# Editing a nanobody against RidA

The target was the enamine deaminase RidA from Alphaproteobacteria.

Target sequence: MLKLSNPNTLPAPPSNYSHIVEISEGSRMAFISGQVGVRTDGSCSSDFSEQVEQTLHNLLEALTAVDMKITDLVRLNAYITTEGDVTKFRDIRDRWALGHAAASTLVVVAALAGPAWQVEIEAVAAK

Starting nanobody, numbered sequentially rather than by an antibody scheme: QVQLVESGGGMVQPGGSLRLSCAASGFTLGYSWMSWVRRAPGKGPEWVSTIDISGSYTSYAESVEGRFTISRDNAKNTLYLQMNSLKPEDTALYYCAKGLPSTSLSGYSYWGQGTQVTVSS

Backbone model:
Amino acid sequence: MLKLSNPNTLPAPPSNYSHIVEISEGSRMAFISGQVGVRTDGSCSSDFSEQVEQTLHNLLEALTAVDMKITDLVRLNAYITTEGDVTKFRDIRDRWALGHAAASTLVVVAALAGPAWQVEIEAVAAK
Amino acid sequence: QVQLVESGGGMVQPGGSLRLSCAASGFTLGYSWMSWVRRAPGKGPEWVSTIDISGSYTSYAESVEGRFTISRDNAKNTLYLQMNSLKPEDTALYYCAKGLPSTSLSGYSYWGQGTQVTVSS
């Protein structure tokens, strides 16, 4: 059981995430390696939004593989390569999460390991 | 150019069923999350359902859950909405939309012209 909270001694989050996510004693945890917008055939869209949508699908595939779902996400760490895409990333993430406000870190980085990759998301889940 | 064309609407009595189709052209449907959105008379757009790129993950508005089923056939570049146990409240213009849930049509990348569903006794 996850407990999501935002203490009023911290500024309100600037986007739809929680400052703190607590897990219950005895929870099973999964640490999910960074997912990128690569399809099962190895291809990768040049469009940022399509890469994000594919990345989030790949994250769901990883969660399903361990019998977990979006509401079991404790935190996301997202890495994008273009500052101008921050608002677009947050919008896509929030619509995908349907109100589940996991803990979140979003940073703009100089590059990702693959030259075509514009987004990478690693995650922790628990249930 | 991107086009989404809805079909399968019509008039049906309460309790009846309809199956909506959405033919996509100008993009590969299988690369996109897709949604159905409806607009009832005198109301703004209401999100109905969303399906992920493979069809493995679906979500529904509370008002339709258990009665509607979204599906896709990526080989045919087509999205579907099976609507069962229809109620007069389901009367609306139904849009196929490219993207994740949004409170307005402008939040979607593309949408069609819609197909009318009318549920009346």

All structures here were modeled, so every effect on binding should be read as a prediction, not a measurement.

## CDR1 and CDR2

Mutant 1 carried p.Gly30Ser in CDR1 and was computed to be about neutral. Neither the glycine nor the serine kept up any contact with the target, so the added hydroxyl apparently had nothing on RidA to engage. The starting design remained the current lead.

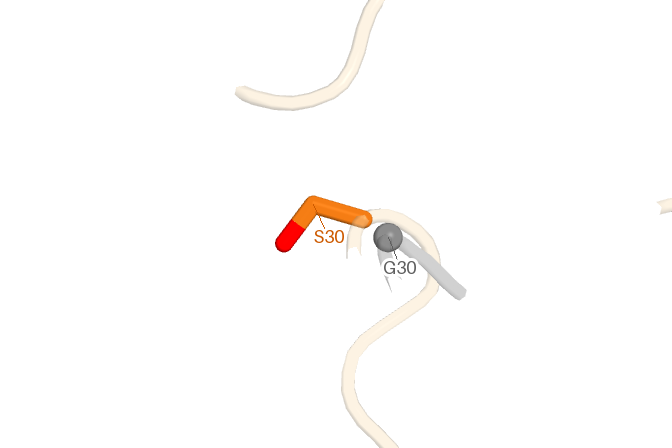
The p.Gly30Ser site, with no target residue near enough to draw; close-ups show the old side chain in gray, the new one in orange and target residues in blue. Only one of the repeated predictions is pictured each time, with dashes for its possible hydrogen bonds; only those that persist from model to model count as bonds in the text.

Mutant 2, p.Ser56Arg in CDR2, was a better predicted binder than the current lead. The serine had only grazed target Glu61, whereas the arginine lay against that helical residue and formed a salt bridge with it. A long side chain ending in a positive charge suits an acidic group at the limit of serine's reach, which probably explained the gain. The edit was carried forward.

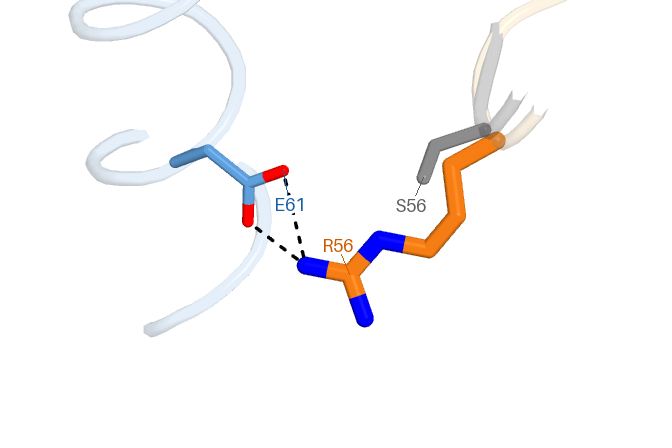
The p.Ser56Arg edit with target Glu61.

Mutant 3 combined p.Ser32Lys, p.Ser54Tyr, p.Arg56Tyr and p.Tyr57Phe, and the set was expected to hurt binding severely. In the current lead, binder Ser32 had brushed target Glu53, and binder Ser54 had brushed target His57 and Glu61. Binder Arg56 had supplied the salt bridge, while binder Tyr57 had rested along the helix, hydrogen bonding to target Thr64 and the backbone of target Leu60.

The mutant could not be placed reliably on RidA, so its contacts were unknown. The edits removed a paired charge and a bonding hydroxyl while replacing small serines with bulky residues. Any of these changes could have contributed, and none was kept.

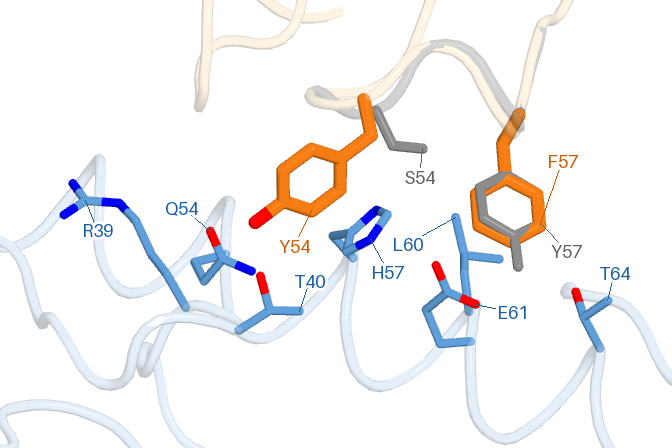
The p.Tyr57Phe and p.Ser54Tyr edits, with target residues including His57, Leu60, Glu61 and Thr64.

## CDR3 and the loops beside it

Mutant 4 paired p.Leu100Phe with p.Thr103Tyr in CDR3 and left predicted binding essentially unchanged. Binder Leu100 had nestled against target Ile92, Arg95 and Trp96. Phenylalanine retained those neighbors and also reached target Glu53, while binder position 103 made no lasting contact as either residue. The largely nonpolar patch seemed to accept an aliphatic or an aromatic side chain, with no evident reward for the larger one. The current lead stayed as it was.

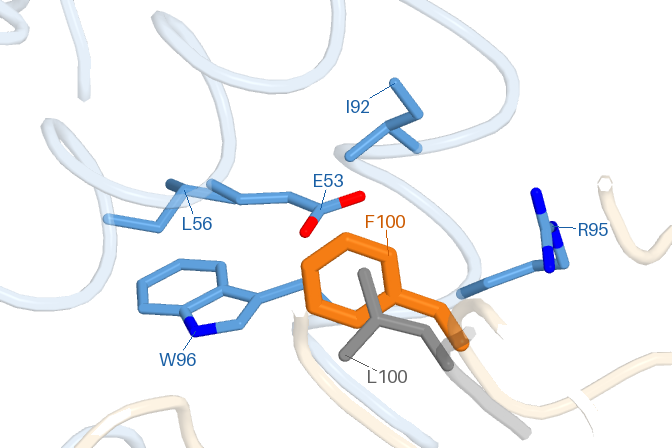
The p.Leu100Phe edit with target Glu53, Leu56, Ile92, Arg95 and Trp96.

Mutant 5, with p.Tyr57Pro in CDR2 and p.Tyr108Phe in CDR3, was a far poorer predicted binder. Binder Tyr57 had lain across target His57, Leu60, Glu61 and Thr64, whereas binder Tyr108 had only skimmed target Arg95. No dependable bound arrangement emerged for the mutant. Proline lacks tyrosine's hydroxyl and restricts the backbone, so distortion of CDR2 was a plausible cause, although the edits were not tested separately. Both were dropped.

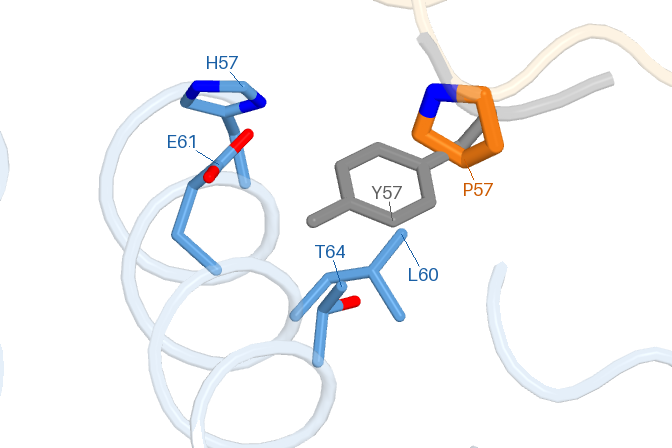
The p.Tyr57Pro edit with target His57, Leu60, Glu61 and Thr64.

Mutant 6 introduced p.Tyr31Ser in CDR1, which was expected neither to help nor to hurt appreciably. The tyrosine had leaned on Arg39 in a target loop, and the serine hydrogen bonded to that residue instead. Elsewhere, binder Lys98 gained a salt bridge to target Glu50, and binder Pro101 lost its contact with target Leu98. These exchanges may have roughly balanced, and an aromatic ring appeared dispensable at binder position 31. The edit was not adopted.

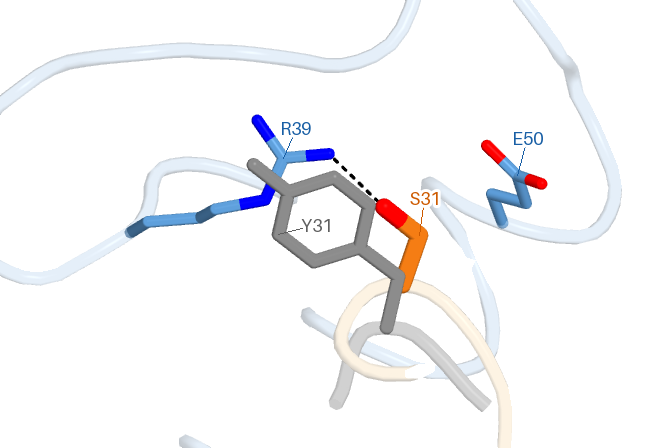
The p.Tyr31Ser edit with target Arg39 and Glu50.

In mutant 7, p.Arg56Asn and p.Ser102Gln were together computed to be unfavorable. The shorter, neutral asparagine scarcely reached target Glu61, and the salt bridge disappeared. Binder Ser102 had made glancing contact with target Arg95, and glutamine made similarly faint contact with target Asp91 and Arg95.

Binder Lys98 again paired with target Glu50, but binder Pro101 left target Leu98, and the backbone of binder Gly107 lost its hydrogen bond to target Arg95. Losing Arg56 was a likely cost, given mutant 2, though the CDR3 changes could also have mattered. The current lead was retained.

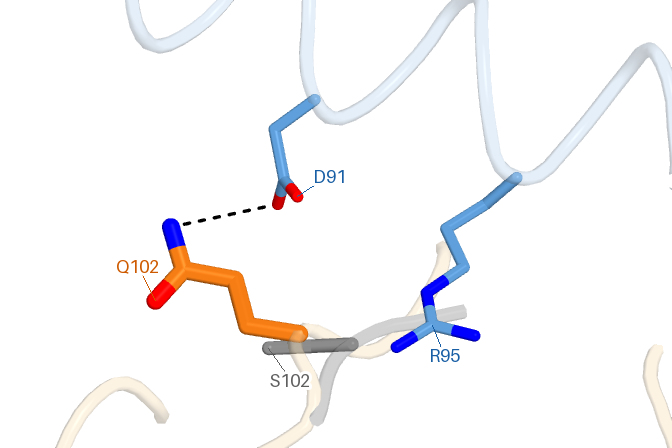
The p.Ser102Gln edit with target Asp91 and Arg95, with the old binder laid onto the new pose.

## Around target His57 and Arg95

Mutant 8 joined p.Asp52Ser and p.Ile53Met in CDR2, a pair expected to help binding. Binder Asp52 had hydrogen bonded to target His57, which the serine only lightly touched. Binder Ile53 had contacted that histidine alone, while methionine extended across target Glu53, Gln54 and His57. Binder Tyr31 also gained a hydrogen bond to target Asp41, although binder Tyr57 lost contact with target His57, as did binder Leu100 with target Ile92.

A flexible, unbranched methionine may have followed the helix surface better than isoleucine. Removing a negative charge near an acidic helix may also have helped, so neither edit could take sole credit. Both entered the current lead.

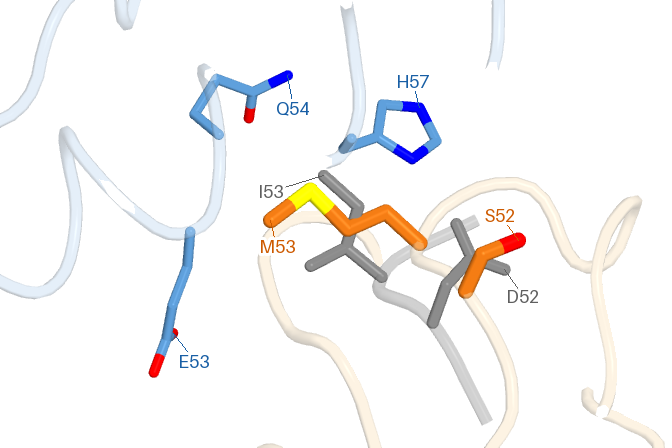
The p.Ile53Met and p.Asp52Ser edits with target Glu53, Gln54 and His57.

Mutant 9 carried only p.Ser102Lys in CDR3 and was computed to be strongly unfavorable. The serine had made just a marginal contact with target Arg95, yet with lysine the complex had no trustworthy geometry. Repulsion from that arginine or a change in loop shape could have been responsible. The faint original contact did not explain the size of the loss.

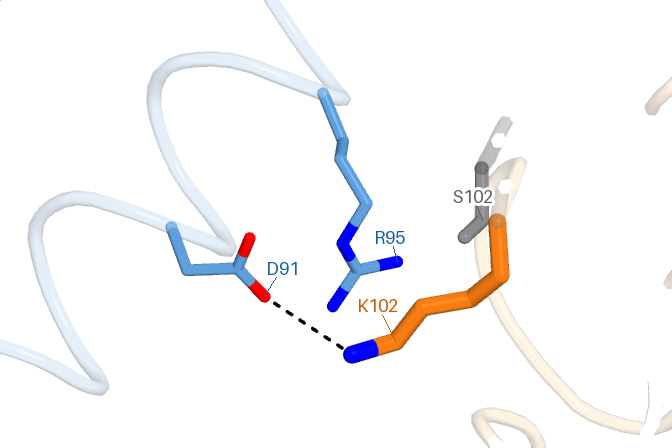
The p.Ser102Lys edit with target Asp91 and Arg95.

With p.Ser52His in CDR2, mutant 10 was a much poorer predicted binder than the current lead. Binder Ser52 had sat just within reach of target His57, and the histidine variant found no convincing position on the target. Since both aspartate and serine had been accommodated here, the imidazole ring may have been too large for the space. Serine was kept.

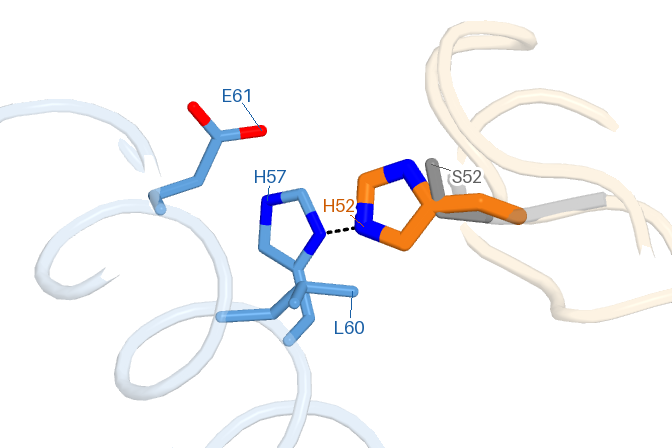
The p.Ser52His edit with target His57, Leu60 and Glu61.

## The helix face around target Leu60

Mutant 11 made the CDR2 edit p.Tyr57Glu, which was expected to hurt binding greatly. In the current lead, binder Tyr57 rested on target Leu60. Glutamate preserved that contact and added a hydrogen bond to target Thr64, so the contacts alone did not account for the result. One possibility was the cost of placing a carboxylate against nonpolar Leu60 and near target Glu61. The edit was discarded.

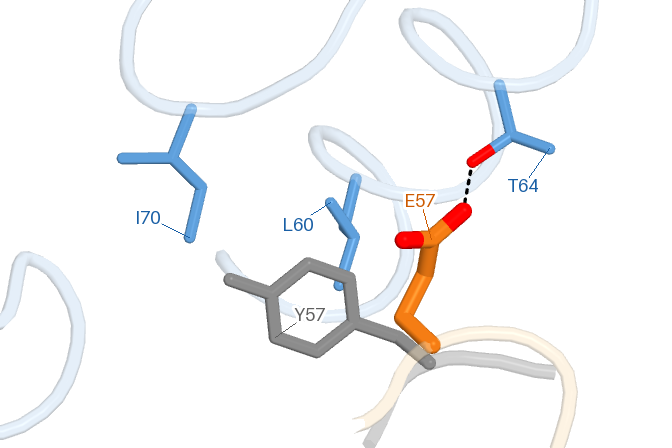
The p.Tyr57Glu edit with target Leu60, Thr64 and Ile70.

Mutant 12 brought together p.Tyr31Glu, p.Trp33Phe, p.Tyr57Ser and p.Ser109Thr, and it was a far better predicted binder. Binder Glu31 stayed against target Arg39 and formed a salt bridge with it, giving up the tyrosine's hydrogen bond to target Asp41. Binder Phe33 covered target Glu53, His57, Leu60 and Trp96 as tryptophan had, but without the hydrogen bond to the Glu53 backbone. Binder Ser57 kept the contact with target Leu60 and hydrogen bonded to target Thr64. Binder position 109 had no persistent target contact before or after.

Elsewhere, the backbone of binder Met53 gained a hydrogen bond to target His57, and binder Leu100 reached target Glu53. Charge pairing and a closer fit of smaller side chains were reasonable explanations, but no edit was isolated. Serine made the same contacts at binder position 57 as glutamate had, consistent with charge or size having been the trouble in mutant 11. All four edits were carried into the current lead.

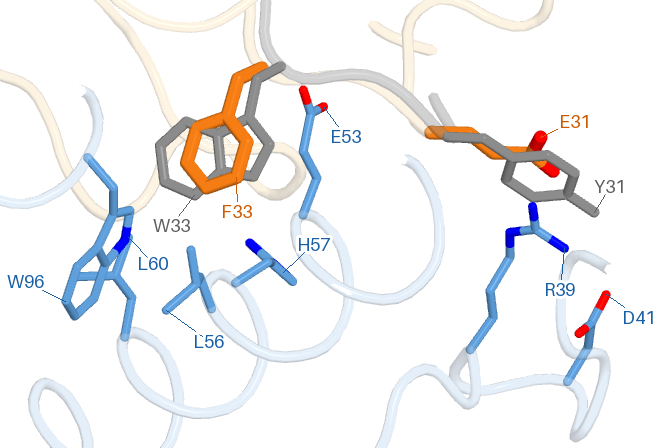
The p.Trp33Phe and p.Tyr31Glu edits, with target residues including Arg39, Asp41, Glu53, His57, Leu60 and Trp96.

## CDR2 and CDR3 across the two helices

For mutant 13, p.Met53Arg and p.Ser102Gly were computed to be highly unfavorable. Binder Met53 had spanned target Glu53, Gln54 and His57, with its backbone bonded to the histidine, and binder Ser102 had grazed target Arg95. The modeled complex was too uncertain to show new contacts. Arginine may have fitted poorly where the nonpolar methionine lay, or glycine may have loosened CDR3. Neither edit was retained.

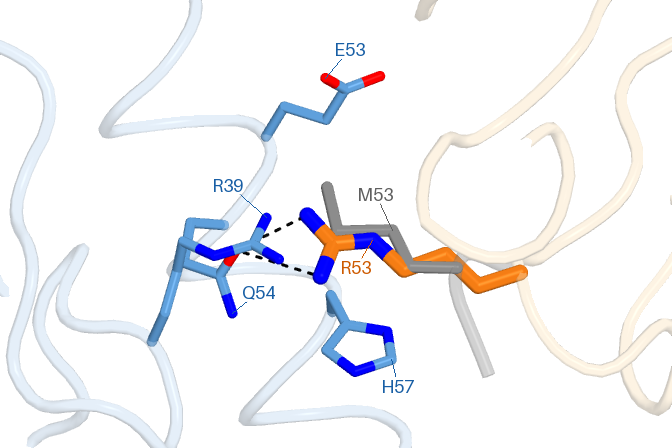
The p.Met53Arg edit with target Arg39, Glu53, Gln54 and His57.

Mutant 14 contained p.Phe33Trp, p.Ser52Tyr, p.Ser57Arg and p.Ser102Phe, which made it a far poorer predicted binder. Binder Phe33 had contacted both target helices, and binder Ser57 had engaged target Leu60 and Thr64. Binder Ser52 had lightly met target His57 and Leu60, as binder Ser102 had target Arg95.

Every edit added bulk, and no reliable binding mode remained. Tryptophan had been tolerated at binder position 33 earlier, while tyrosine at 52 recalled the histidine of mutant 10. Crowding at 52 was therefore a reasonable suspicion, though unproven. The current lead was unchanged.

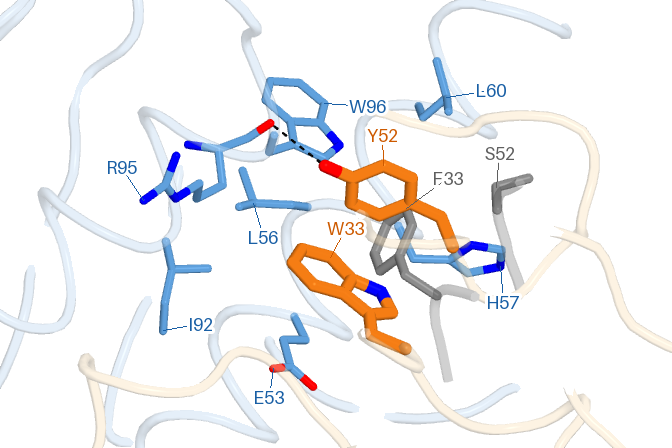
The p.Phe33Trp and p.Ser52Tyr edits, with target residues including Glu53, His57, Leu60 and Trp96.

Mutant 15 combined p.Ser54Gly with p.Pro101Gly and was expected to hurt binding substantially. In the current lead, binder Ser54 hydrogen bonded to target Glu61, while binder Pro101 sat against target Leu98 and bonded through its backbone to target Arg95. The mutant could not be positioned with any certainty. The glycines removed a hydroxyl and a rigid ring, and probably made both loops more mobile, but their effects could not be separated. Both edits were set aside.

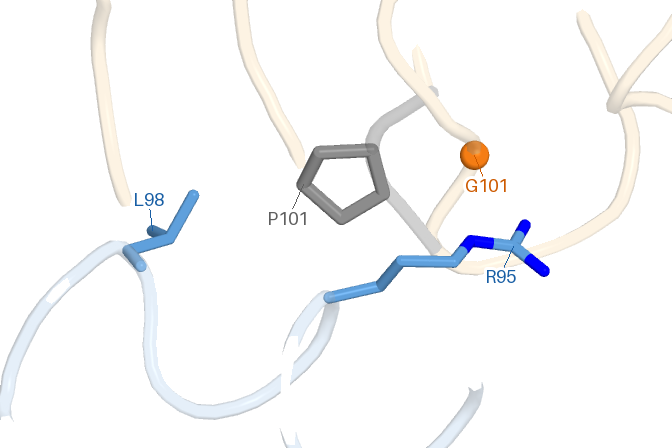
The p.Pro101Gly edit with target Arg95 and Leu98, with the variant laid onto the earlier design's pose.

## The whole interface

The best design overall was mutant 12, a far better predicted binder than the starting nanobody, with a confidently modeled interface. It carried p.Tyr31Glu, p.Trp33Phe, p.Asp52Ser, p.Ile53Met, p.Ser56Arg, p.Tyr57Ser and p.Ser109Thr.

Final sequence: QVQLVESGGGMVQPGGSLRLSCAASGFTLGESFMSWVRRAPGKGPEWVSTISMSGRSTSYAESVEGRFTISRDNAKNTLYLQMNSLKPEDTALYYCAKGLPSTSLSGYTYWGQGTQVTVSS

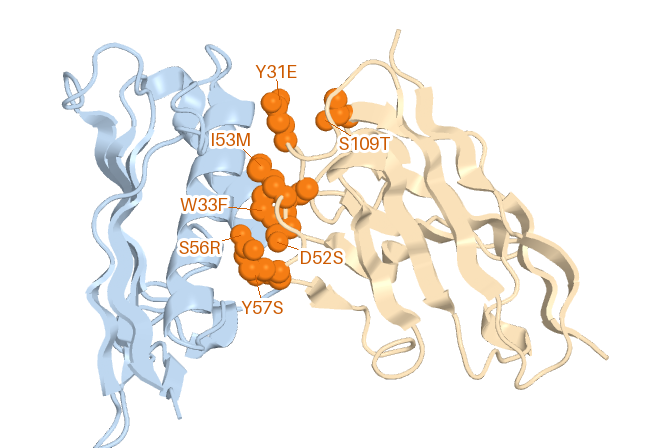
The final complex, with the target in pale blue, the binder in pale orange and side chains that differ from the start as orange spheres.

The predictions favored a largely nonpolar binder surface laid across two RidA helices. An aromatic residue at binder position 33 covered target His57, Leu60 and Trp96, and a flexible methionine at binder 53 followed target Glu53, Gln54 and His57. Leucine or phenylalanine served at binder 100, against target Arg95 and Trp96. Binder Pro101 and framework Trp47 met target Leu98, while the backbones of binder Leu100, Pro101 and Gly107 hydrogen bonded to target Arg95.

Around that center, the predictions favored complementary charges and small polar side chains. Binder Arg56 opposite target Glu61 was the only gain traced to a single edit. Binder Glu31 opposite target Arg39, along with binder Ser52, Met53, Phe33 and Ser57, had support only in combination. The hydroxyl-bearing binder residues Ser54 and Ser57 bonded to target Glu61 and Thor64, respectively.

The clearest things to avoid, each computed to be strongly unfavorable alone, were histidine at binder position 52, glutamate at 57 and lysine at 102. Combined edits also argued, less directly, against giving up Arg56, crowding CDR2 with bulky residues, placing proline at binder 57, or replacing loop contacts with glycine.